# Design review: a minibinder against orotate phosphoribosyltransferase

The starting design was an 88-residue helical minibinder that sat against a mostly helical patch of a bacterial orotate phosphoribosyltransferase. Every structure and effect described here came from a model's assessment of the interface, computed rather than measured.

Target sequence: MMREQEILQLFREAGAFMEGHFLLTSGLHSPFYIEKFKLLQQPKYVELLAGELIERFSGATPDVVVGPAVGGIILAYEVARQLGIRMAFTERENGKMKFRRDFVLDQNNSVLVVEDVVTTGSSAQEVIDVIEETGAKIIGVGILVDRSGGKIQFKYPFQPLLQMEVKTYSPDECPLCQEHIELQKRGSRNLSANP

Starting binder sequence: RPRRSFDDLIREADGDLSAAQFIILRLAIFRAKRAGLDSDEAVVERALARLDDLRPIMTGESPRQIAEILRRVRAALERLLELVRANQ

Co-folded model of the target and the binder:
Amino acid sequence: MMREQEILQLFREAGAFMEGHFLLTSGLHSPFYIEKFKLLQQPKYVELLAGELIERFSGATPDVVVGPAVGGIILAYEVARQLGIRMAFTERENGKMKFRRDFVLDQNNSVLVVEDVVTTGSSAQEVIDVIEETGAKIIGVGILVDRSGGKIQFKYPFQPLLQMEVKTYSPDECPLCQEHIELQKRGSRNLSANP
Amino acid sequence: RPRRSFDDLIREADGDLSAAQFIILRLAIFRAKRAGLDSDEAVVERALARLDDLRPIMTGESPRQIAEILRRVRAALERLLELVRANQ
Repeated sequence: MMREQEILQLFREAGAFMEGHFLLTSGLHSPFYIEKFKLLQQPKYVELLAGELIERFSGATPDVVVGPAVGGIILAYEVARQLGIRMAFTERENGKMKFRRDFVLDQNNSVLVVEDVVTTGSSAQEVIDVIEETGAKIIGVGILVDRSGGKIQFKYPFQPLLQMEVKTYSPDECPLCQEHIELQKRGSRNLSANP
Repeated sequence: RPRRSFDDLIREADGDLSAAQFIILRLAIFRAKRAGLDSDEAVVERALARLDDLRPIMTGESPRQIAEILRRVRAALERLLELVRANQ
């Protein structure tokens, strides 16, 4: 089982985690940036990280892995492949999380929920709610990155591989500006307080 | 006087590896563990025997870079095998 520092090393080498001085779409500054698809597009990283999630649930026997589109599809597929079970995924339709592909779950199913990155946990909670509506049992929630700083609570076992808090600063109070570190513009959703 | 864990022995063997080498080492061991073998020694022996199967996943590296990665990972697995045998 890999330590958190080793997990972070994988993210850095995949190009998925960067340290610096980033301008977010909120207008805030951050010392960190996550580009999750730099990692998710590379099967070797997904294979290894899915194995690490499975190890954290080694006492459990799910029969379905569920994750939300889009990044959760990639992760759920690989976890399901390693466990030798099926996967399903949720999608938004008109803002509402749902199963759209005629996936069938019921009270006889035991589900492992997976997600790539959580900030507030609201998307993961929506996936949980959709699964509960089917009557299926949830054994746990495995994620690659918890950006809440440990603030997320679910009623099911919750296992992040990497835990970090989103640090943001107003431009007027940014210590990175005070250190004269060059500000870089990046995408809108990875490191910001934009849940 | 607890014996050292397999994870601790892996960390000792991988200390000199670059990130590209580290990932290939960990993947080789991971895939070998999925074979359901009954000892750490058997896992490391399988990782060594199957190491060349990982060549196709090294996209973006030149043939020279791939050869160096495999050379360094093989050496690390050989060190790991020695550590595992000494750990009983």

From the binder's first helix, D7, D8 and R11 met target M1, R3 and E6. Along the second helix, F22 and I23 lay around target L10, R26 paired with target E6, and L27, F30 and R31 gathered around target E47. Binder R34 reached target Q82, and I57, on the third helix, rested against target K44.

Each candidate was made from the template, meaning the best design up to that point, and compared with it.

## R26→E

Carrying R26→E, the binder was predicted to form a far weaker interaction with the target than the template did. This second-helix arginine had formed a salt bridge with target E6, and the candidate could not be placed reliably. Glutamate would set one negative charge against another, a plausible cause of the loss.

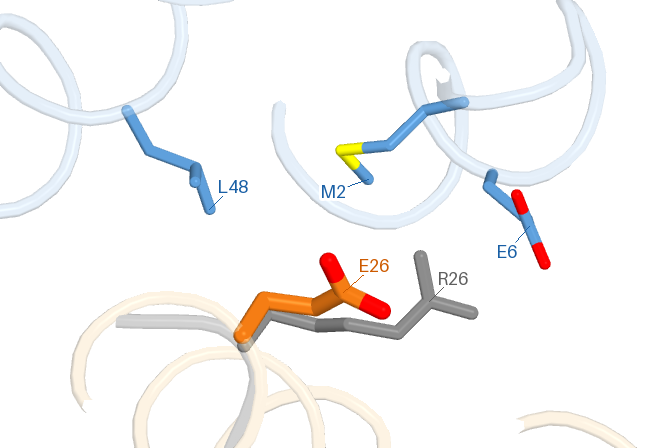
R26→E near target M2, E6 and L48, with the candidate laid onto the template's pose, the old side chain in gray, the new one in orange and target residues in blue. Dashes in these pictures mark polar contacts in a single prediction; only those that persist from model to model count as bonds in the text.

## K33→Y

With K33→Y, the modelled binder gripped the target far worse. K33, on the second helix, had only grazed target E55, yet the tyrosine candidate had no dependable pose. So light a contact did not explain so large a loss, although a positive charge near this acidic stretch may have helped at a distance.

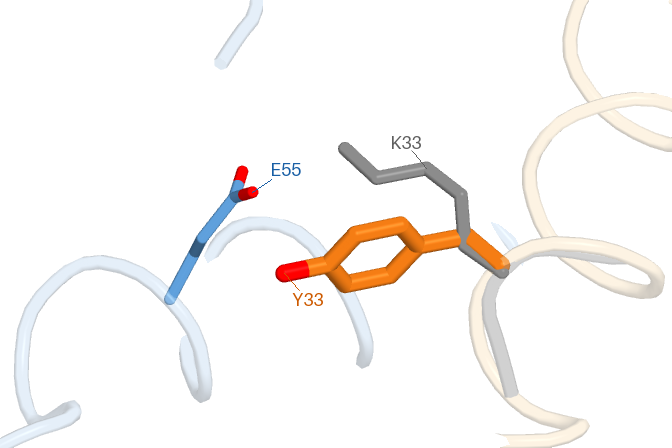
K33→Y beside target E55, with the candidate laid onto the template's pose.

## R26→N

The R26→N candidate showed far poorer predicted binding. Asparagine is neutral and too short to reproduce the arginine's reach toward target E6, and the model again settled on no clear placement. Since a neutral replacement failed as well as an acidic one, the salt bridge itself probably mattered, beyond any repulsion.

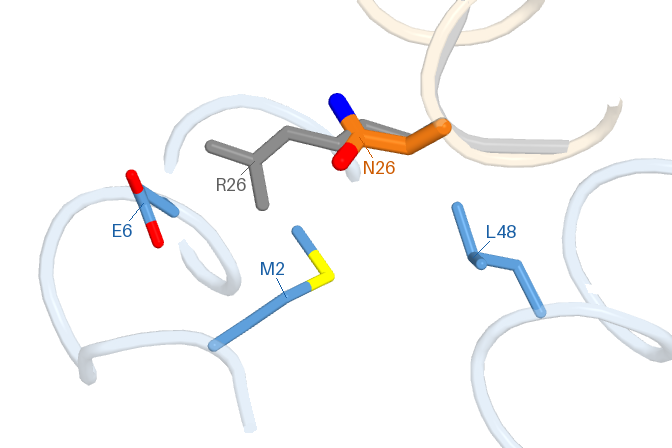
R26→N near target M2, E6 and L48, with the candidate laid onto the template's pose.

## F22→A and T59→A

With F22→A and T59→A in place, computed binding was far weaker than for the template. Binder F22 had nestled against target M2, E6 and L10, whereas T59, in a binder loop, had no lasting contact. The candidate's position on the target was uncertain. Removing the ring from a largely nonpolar patch was the likelier cause, but neither mutation was tested alone.

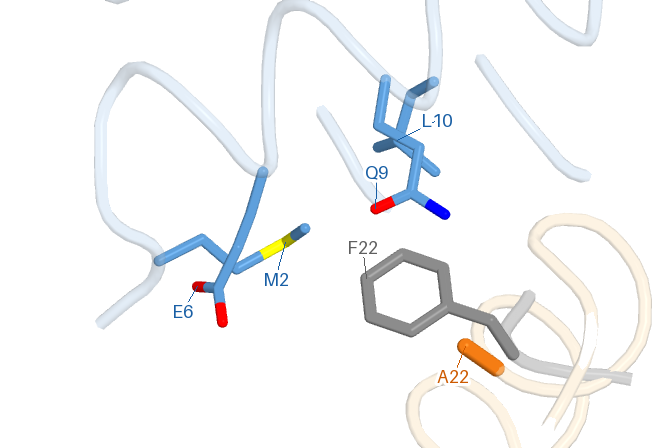
F22→A among target M2, E6, Q9 and L10, with the candidate laid onto the template's pose.

## I23→W

By the model's reckoning, the I23→W candidate was a stronger binder than the template, and it became the new template. From the second helix, isoleucine had touched target L10, E13 and Y45. Tryptophan kept these neighbors and also reached target K44, suggesting that its broad ring covered surface the smaller side chain had left open.

Elsewhere, binder R34 gained a salt bridge with target E47, and binder I57 a backbone hydrogen bond with target K44. Binder A19 lost touch with target E13, as did binder F22 with target L10.

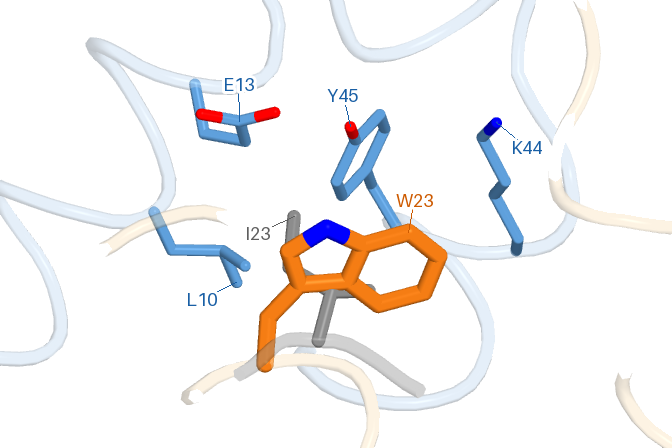
I23→W with target L10, E13, K44 and Y45.

## F30→Q

It seemed from the prediction that the F30→Q candidate bound the target far more strongly than the template, and the mutation was carried forward alongside W23. Phenylalanine had lain across target E47, L48 and G51. Glutamine stayed against L48 and G51 and added a hydrogen bond to the backbone of L48.

Glycine leaves the neighboring helix backbone exposed, which may be why a slim polar side chain suited this spot better than a ring. Binder R26, L27 and R34 also picked up packing against target M2, L48 and E47 respectively, while binder W23 let go of target E13.

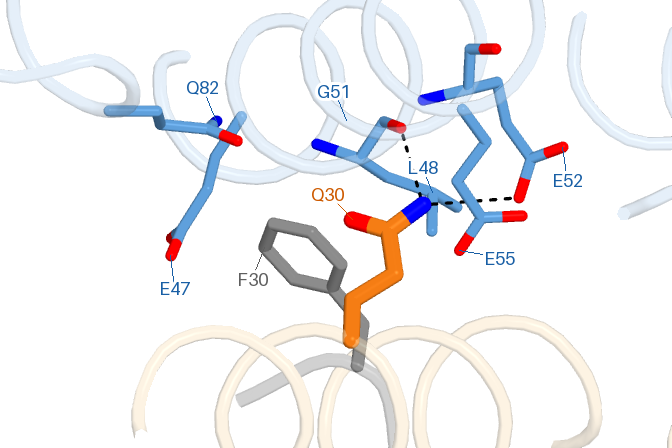
F30→Q with target E47, L48, G51, E52, E55 and Q82.

## Q30→R

Carrying Q30→R, the binder formed a far weaker modelled interaction than the template. Arginine made salt bridges with target E52 and E55 and a hydrogen bond to the backbone of target G51, but gave up glutamine's hydrogen bond and packing at target L48. Binder F22 also left target Q9, and binder R34 stopped packing against target E47. The new charge pairs apparently could not make up for the close fit of glutamine.

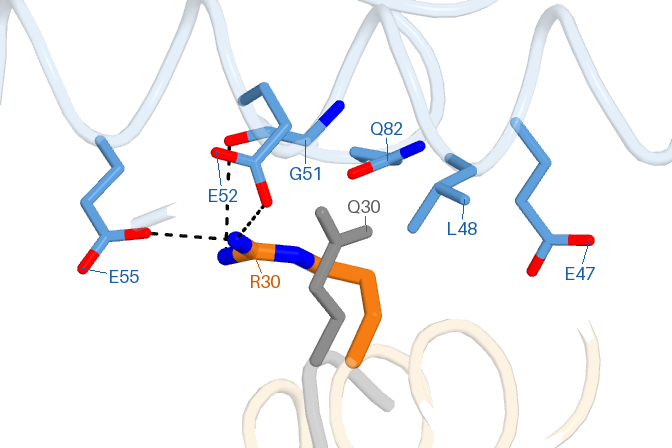
Q30→R with target E47, L48, G51, E52, E55 and Q82.

## L27→A

With L27→A, the binder was expected to grip the target far worse. Leucine, in the second helix, had pressed against target E47 and L48, whereas alanine only brushed L48. Binder R34 also lost its packing and salt bridge with target E47. The leucine probably both filled space at the interface and supported the charge pairing beside it.

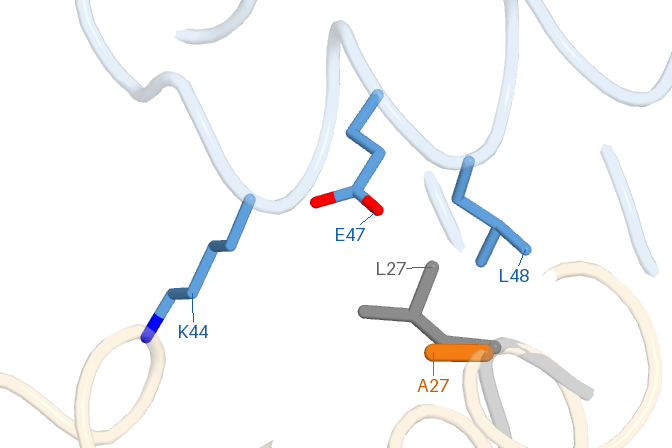
L27→A with target K44, E47 and L48.

## R31→E

The R31→E candidate showed far poorer binding in the prediction. R31, on the second helix, had formed a salt bridge with target E47, and no trustworthy pose emerged once its charge was reversed. As at binder position 26, an attraction had likely become a repulsion.

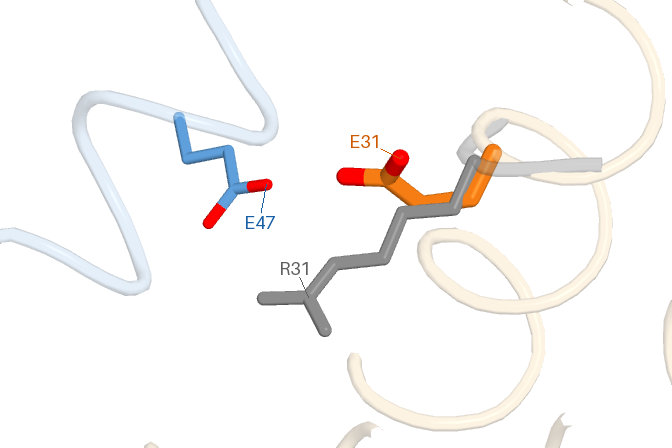
R31→E with target E47.

## D7→H and R34→P

With D7→H and R34→P in place, predicted binding was far weaker than for the template. On the first helix, histidine kept aspartate's packing and hydrogen bond to the backbone of target M1. On the second, proline made no consistent contact, whereas R34 had formed a salt bridge with target E47 and a hydrogen bond with target Q82.

Binder R26 also switched from target E6 to E52 and E55, and binder D8 lost its salt bridge with target R3. Proline tends to disrupt helices and was the stronger suspect, though the pairing left that unproven.

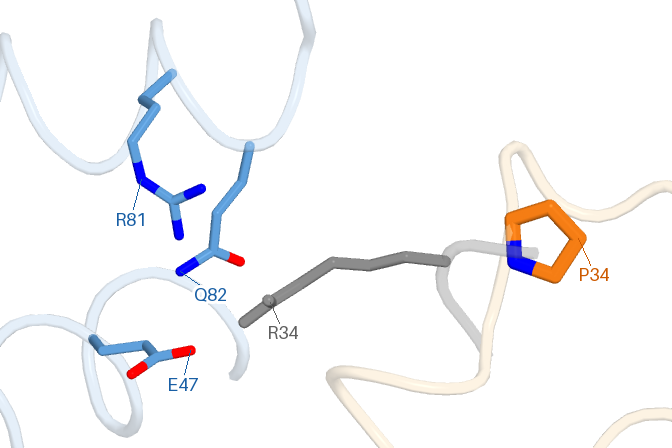
R34→P with target E47, R81 and Q82.

## W23→I and Q30→Y

By the model's reckoning, the candidate with W23→I and Q30→Y was a weaker binder than the template. Isoleucine touched target L10, Y45 and L48 but missed target K44, which tryptophan had reached. Tyrosine lay against target G51 and E55 without glutamine's hydrogen bond to the L48 backbone. Both mutations removed features that had accompanied earlier gains, so either could have contributed.

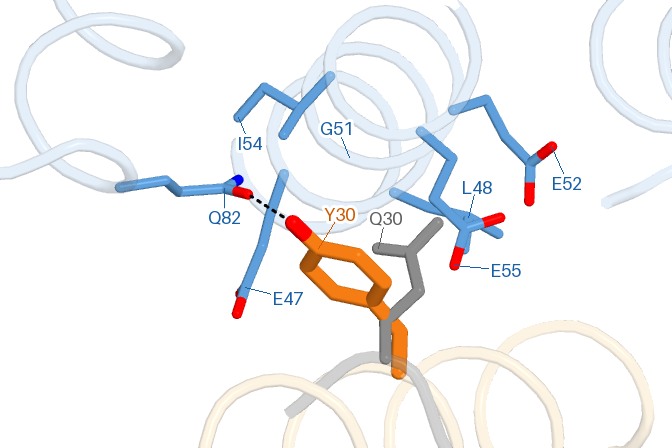
Q30→Y with target E47, L48, G51, E52, I54, E55 and Q82.

## Q30→F and R31→L

The candidate with Q30→F and R31→L seemed, in the model, to bind far less strongly than the template. The hydrogen bond to target L48 and the salt bridge with target E47 were both gone, and the binder adopted a different pose, with F30 against target E19 and G20, and L31 against target I181. The two polar side chains may have helped specify where the helix sat, though their shares could not be separated here.

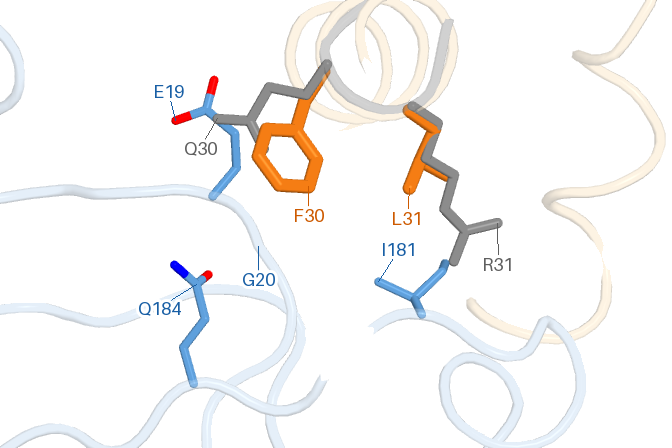
Q30→F and R31→L near target E19, G20, I181 and Q184, with the old binder laid onto the new pose.

## A19→N and I57→Y

Carrying A19→N and I57→Y, the binder formed a stronger predicted interaction than the template, and both mutations were carried forward. In a binder loop, N19 rested against target Q9 just as alanine had. On the third helix, isoleucine had touched only target K44, whereas tyrosine spread over target P43, K44 and E47 and hydrogen-bonded to E47.

A ring tipped with a hydroxyl can offer both packing and a partner for a carboxylate, which made Y57 a plausible source of the gain, but no candidate isolated it. Binder W23 meanwhile lost contact with target L10, and binder R26 with target M2.

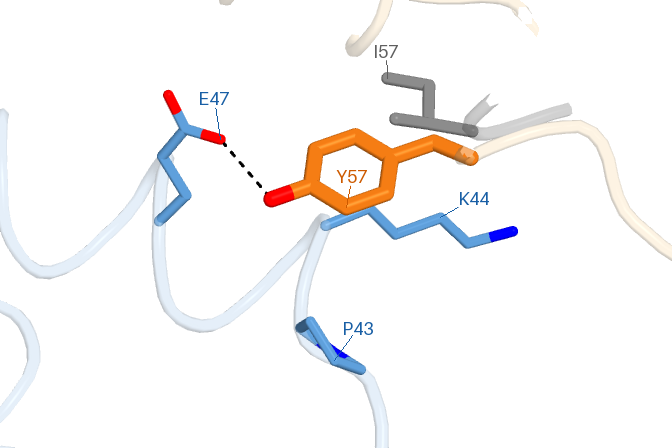
I57→Y with target P43, K44 and E47.

## R31→H

With R31→H, the binder's computed grip on the target was worse. Histidine still reached target E47, but through a hydrogen bond in place of arginine's salt bridge. Binder Y57 slipped off target P43, while binder W23 regained target L10. Histidine is shorter and mostly uncharged at neutral pH, so this result, like the glutamate one, pointed to a preference for positive charge here.

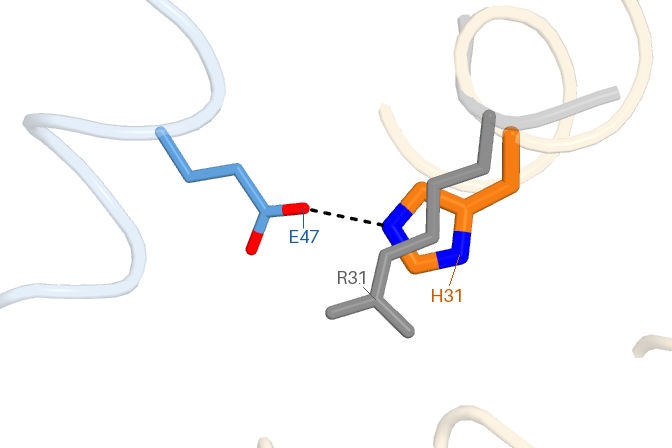
R31→H with target E47.

## A20→V

The A20→V candidate showed poorer modelled binding. At this binder loop position, alanine and valine alike only skimmed target E13, so the local contacts did not explain the decline. Further away, binder D8 lost its salt bridge with target R3 and several packing contacts were exchanged, hinting that the branched side chain altered how the neighboring helices sat.

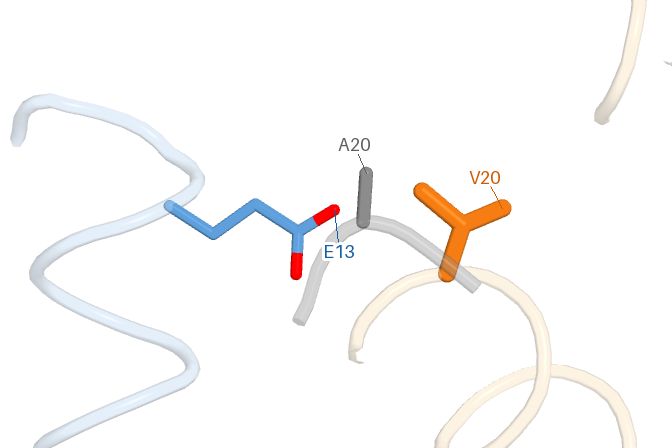
A20→V beside target E13.

## R11→V and L27→F

With R11→V and L27→F in place, binding was predicted to be far weaker than for the template. On the first helix, R11 had hydrogen-bonded to the backbone of target M1 and formed a salt bridge with target E6. Valine kept only the packing against target R3. Phenylalanine touched target E47 and L48, as leucine had.

The pose shifted, separating binder R34 from target Q82 and binder Y57 from target P43. The lost polar anchor, the bulkier ring or both could have been responsible.

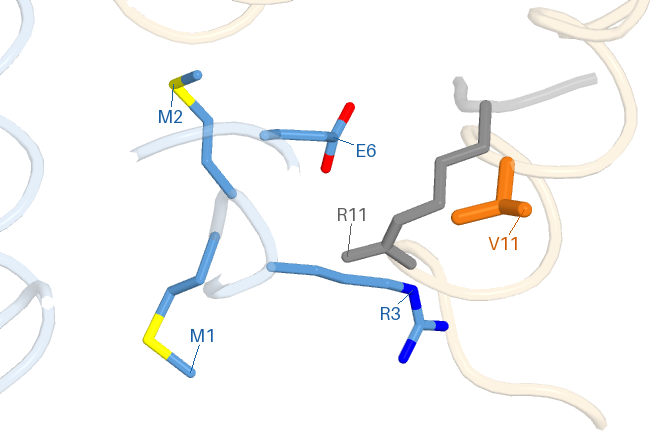
R11→V with target M1, M2, R3 and E6.

## The design with A19→N, I23→W, F30→Q and I57→Y

The best design overall carried these four mutations. It was predicted to bind far better than the starting design, and its interface was modelled with confidence.

Final binder sequence: RPRRSFDDLIREADGDLSNAQFWILRLAIQRAKRAGLDSDEAVVERALARLDDLRPYMTGESPRQIAEILRRVRAALERLLELVRANQ

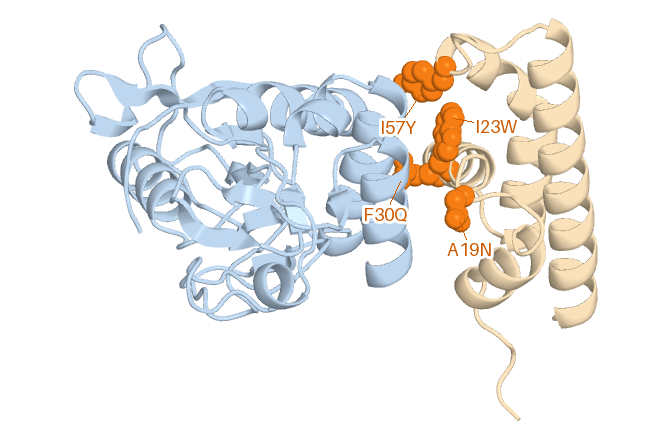
The whole final complex, with the target in pale blue, the binder in pale orange and the side chains that differ from the start as orange spheres.

## What this target wants from a binder

The predictions favored a second helix that presented long, positive side chains to the target's acidic residues: binder R26 to target E6, binder R31 and R34 to target E47, and binder K33 to target E55, a salt bridge in the final design. Between these, they favored nonpolar bulk, with binder F22 against target M2, Q9 and L10, binder W23 over target K44 and Y45, and binder L27 against target E47 and L48. The largest gain came from glutamine at binder position 30, lying over target G51 and hydrogen-bonding to the backbone of target L48.

At the edges, the favored design held the target's N-terminal region through binder D7, D8 and R11, and covered target P43, K44 and E47 with binder Y57. The evidence for binder R11, N19, F22, R34 and Y57 came only from paired mutations and was therefore less direct.

The predictions disfavored removing or reversing the positive charges on the second helix, trimming its nonpolar side chains to alanine, placing arginine or an aromatic ring at binder position 30, and putting valine at binder position 20. Proline within that helix was also suspect. Extra salt bridges did not guarantee a predicted gain when they came at the cost of a close fit against the target helix.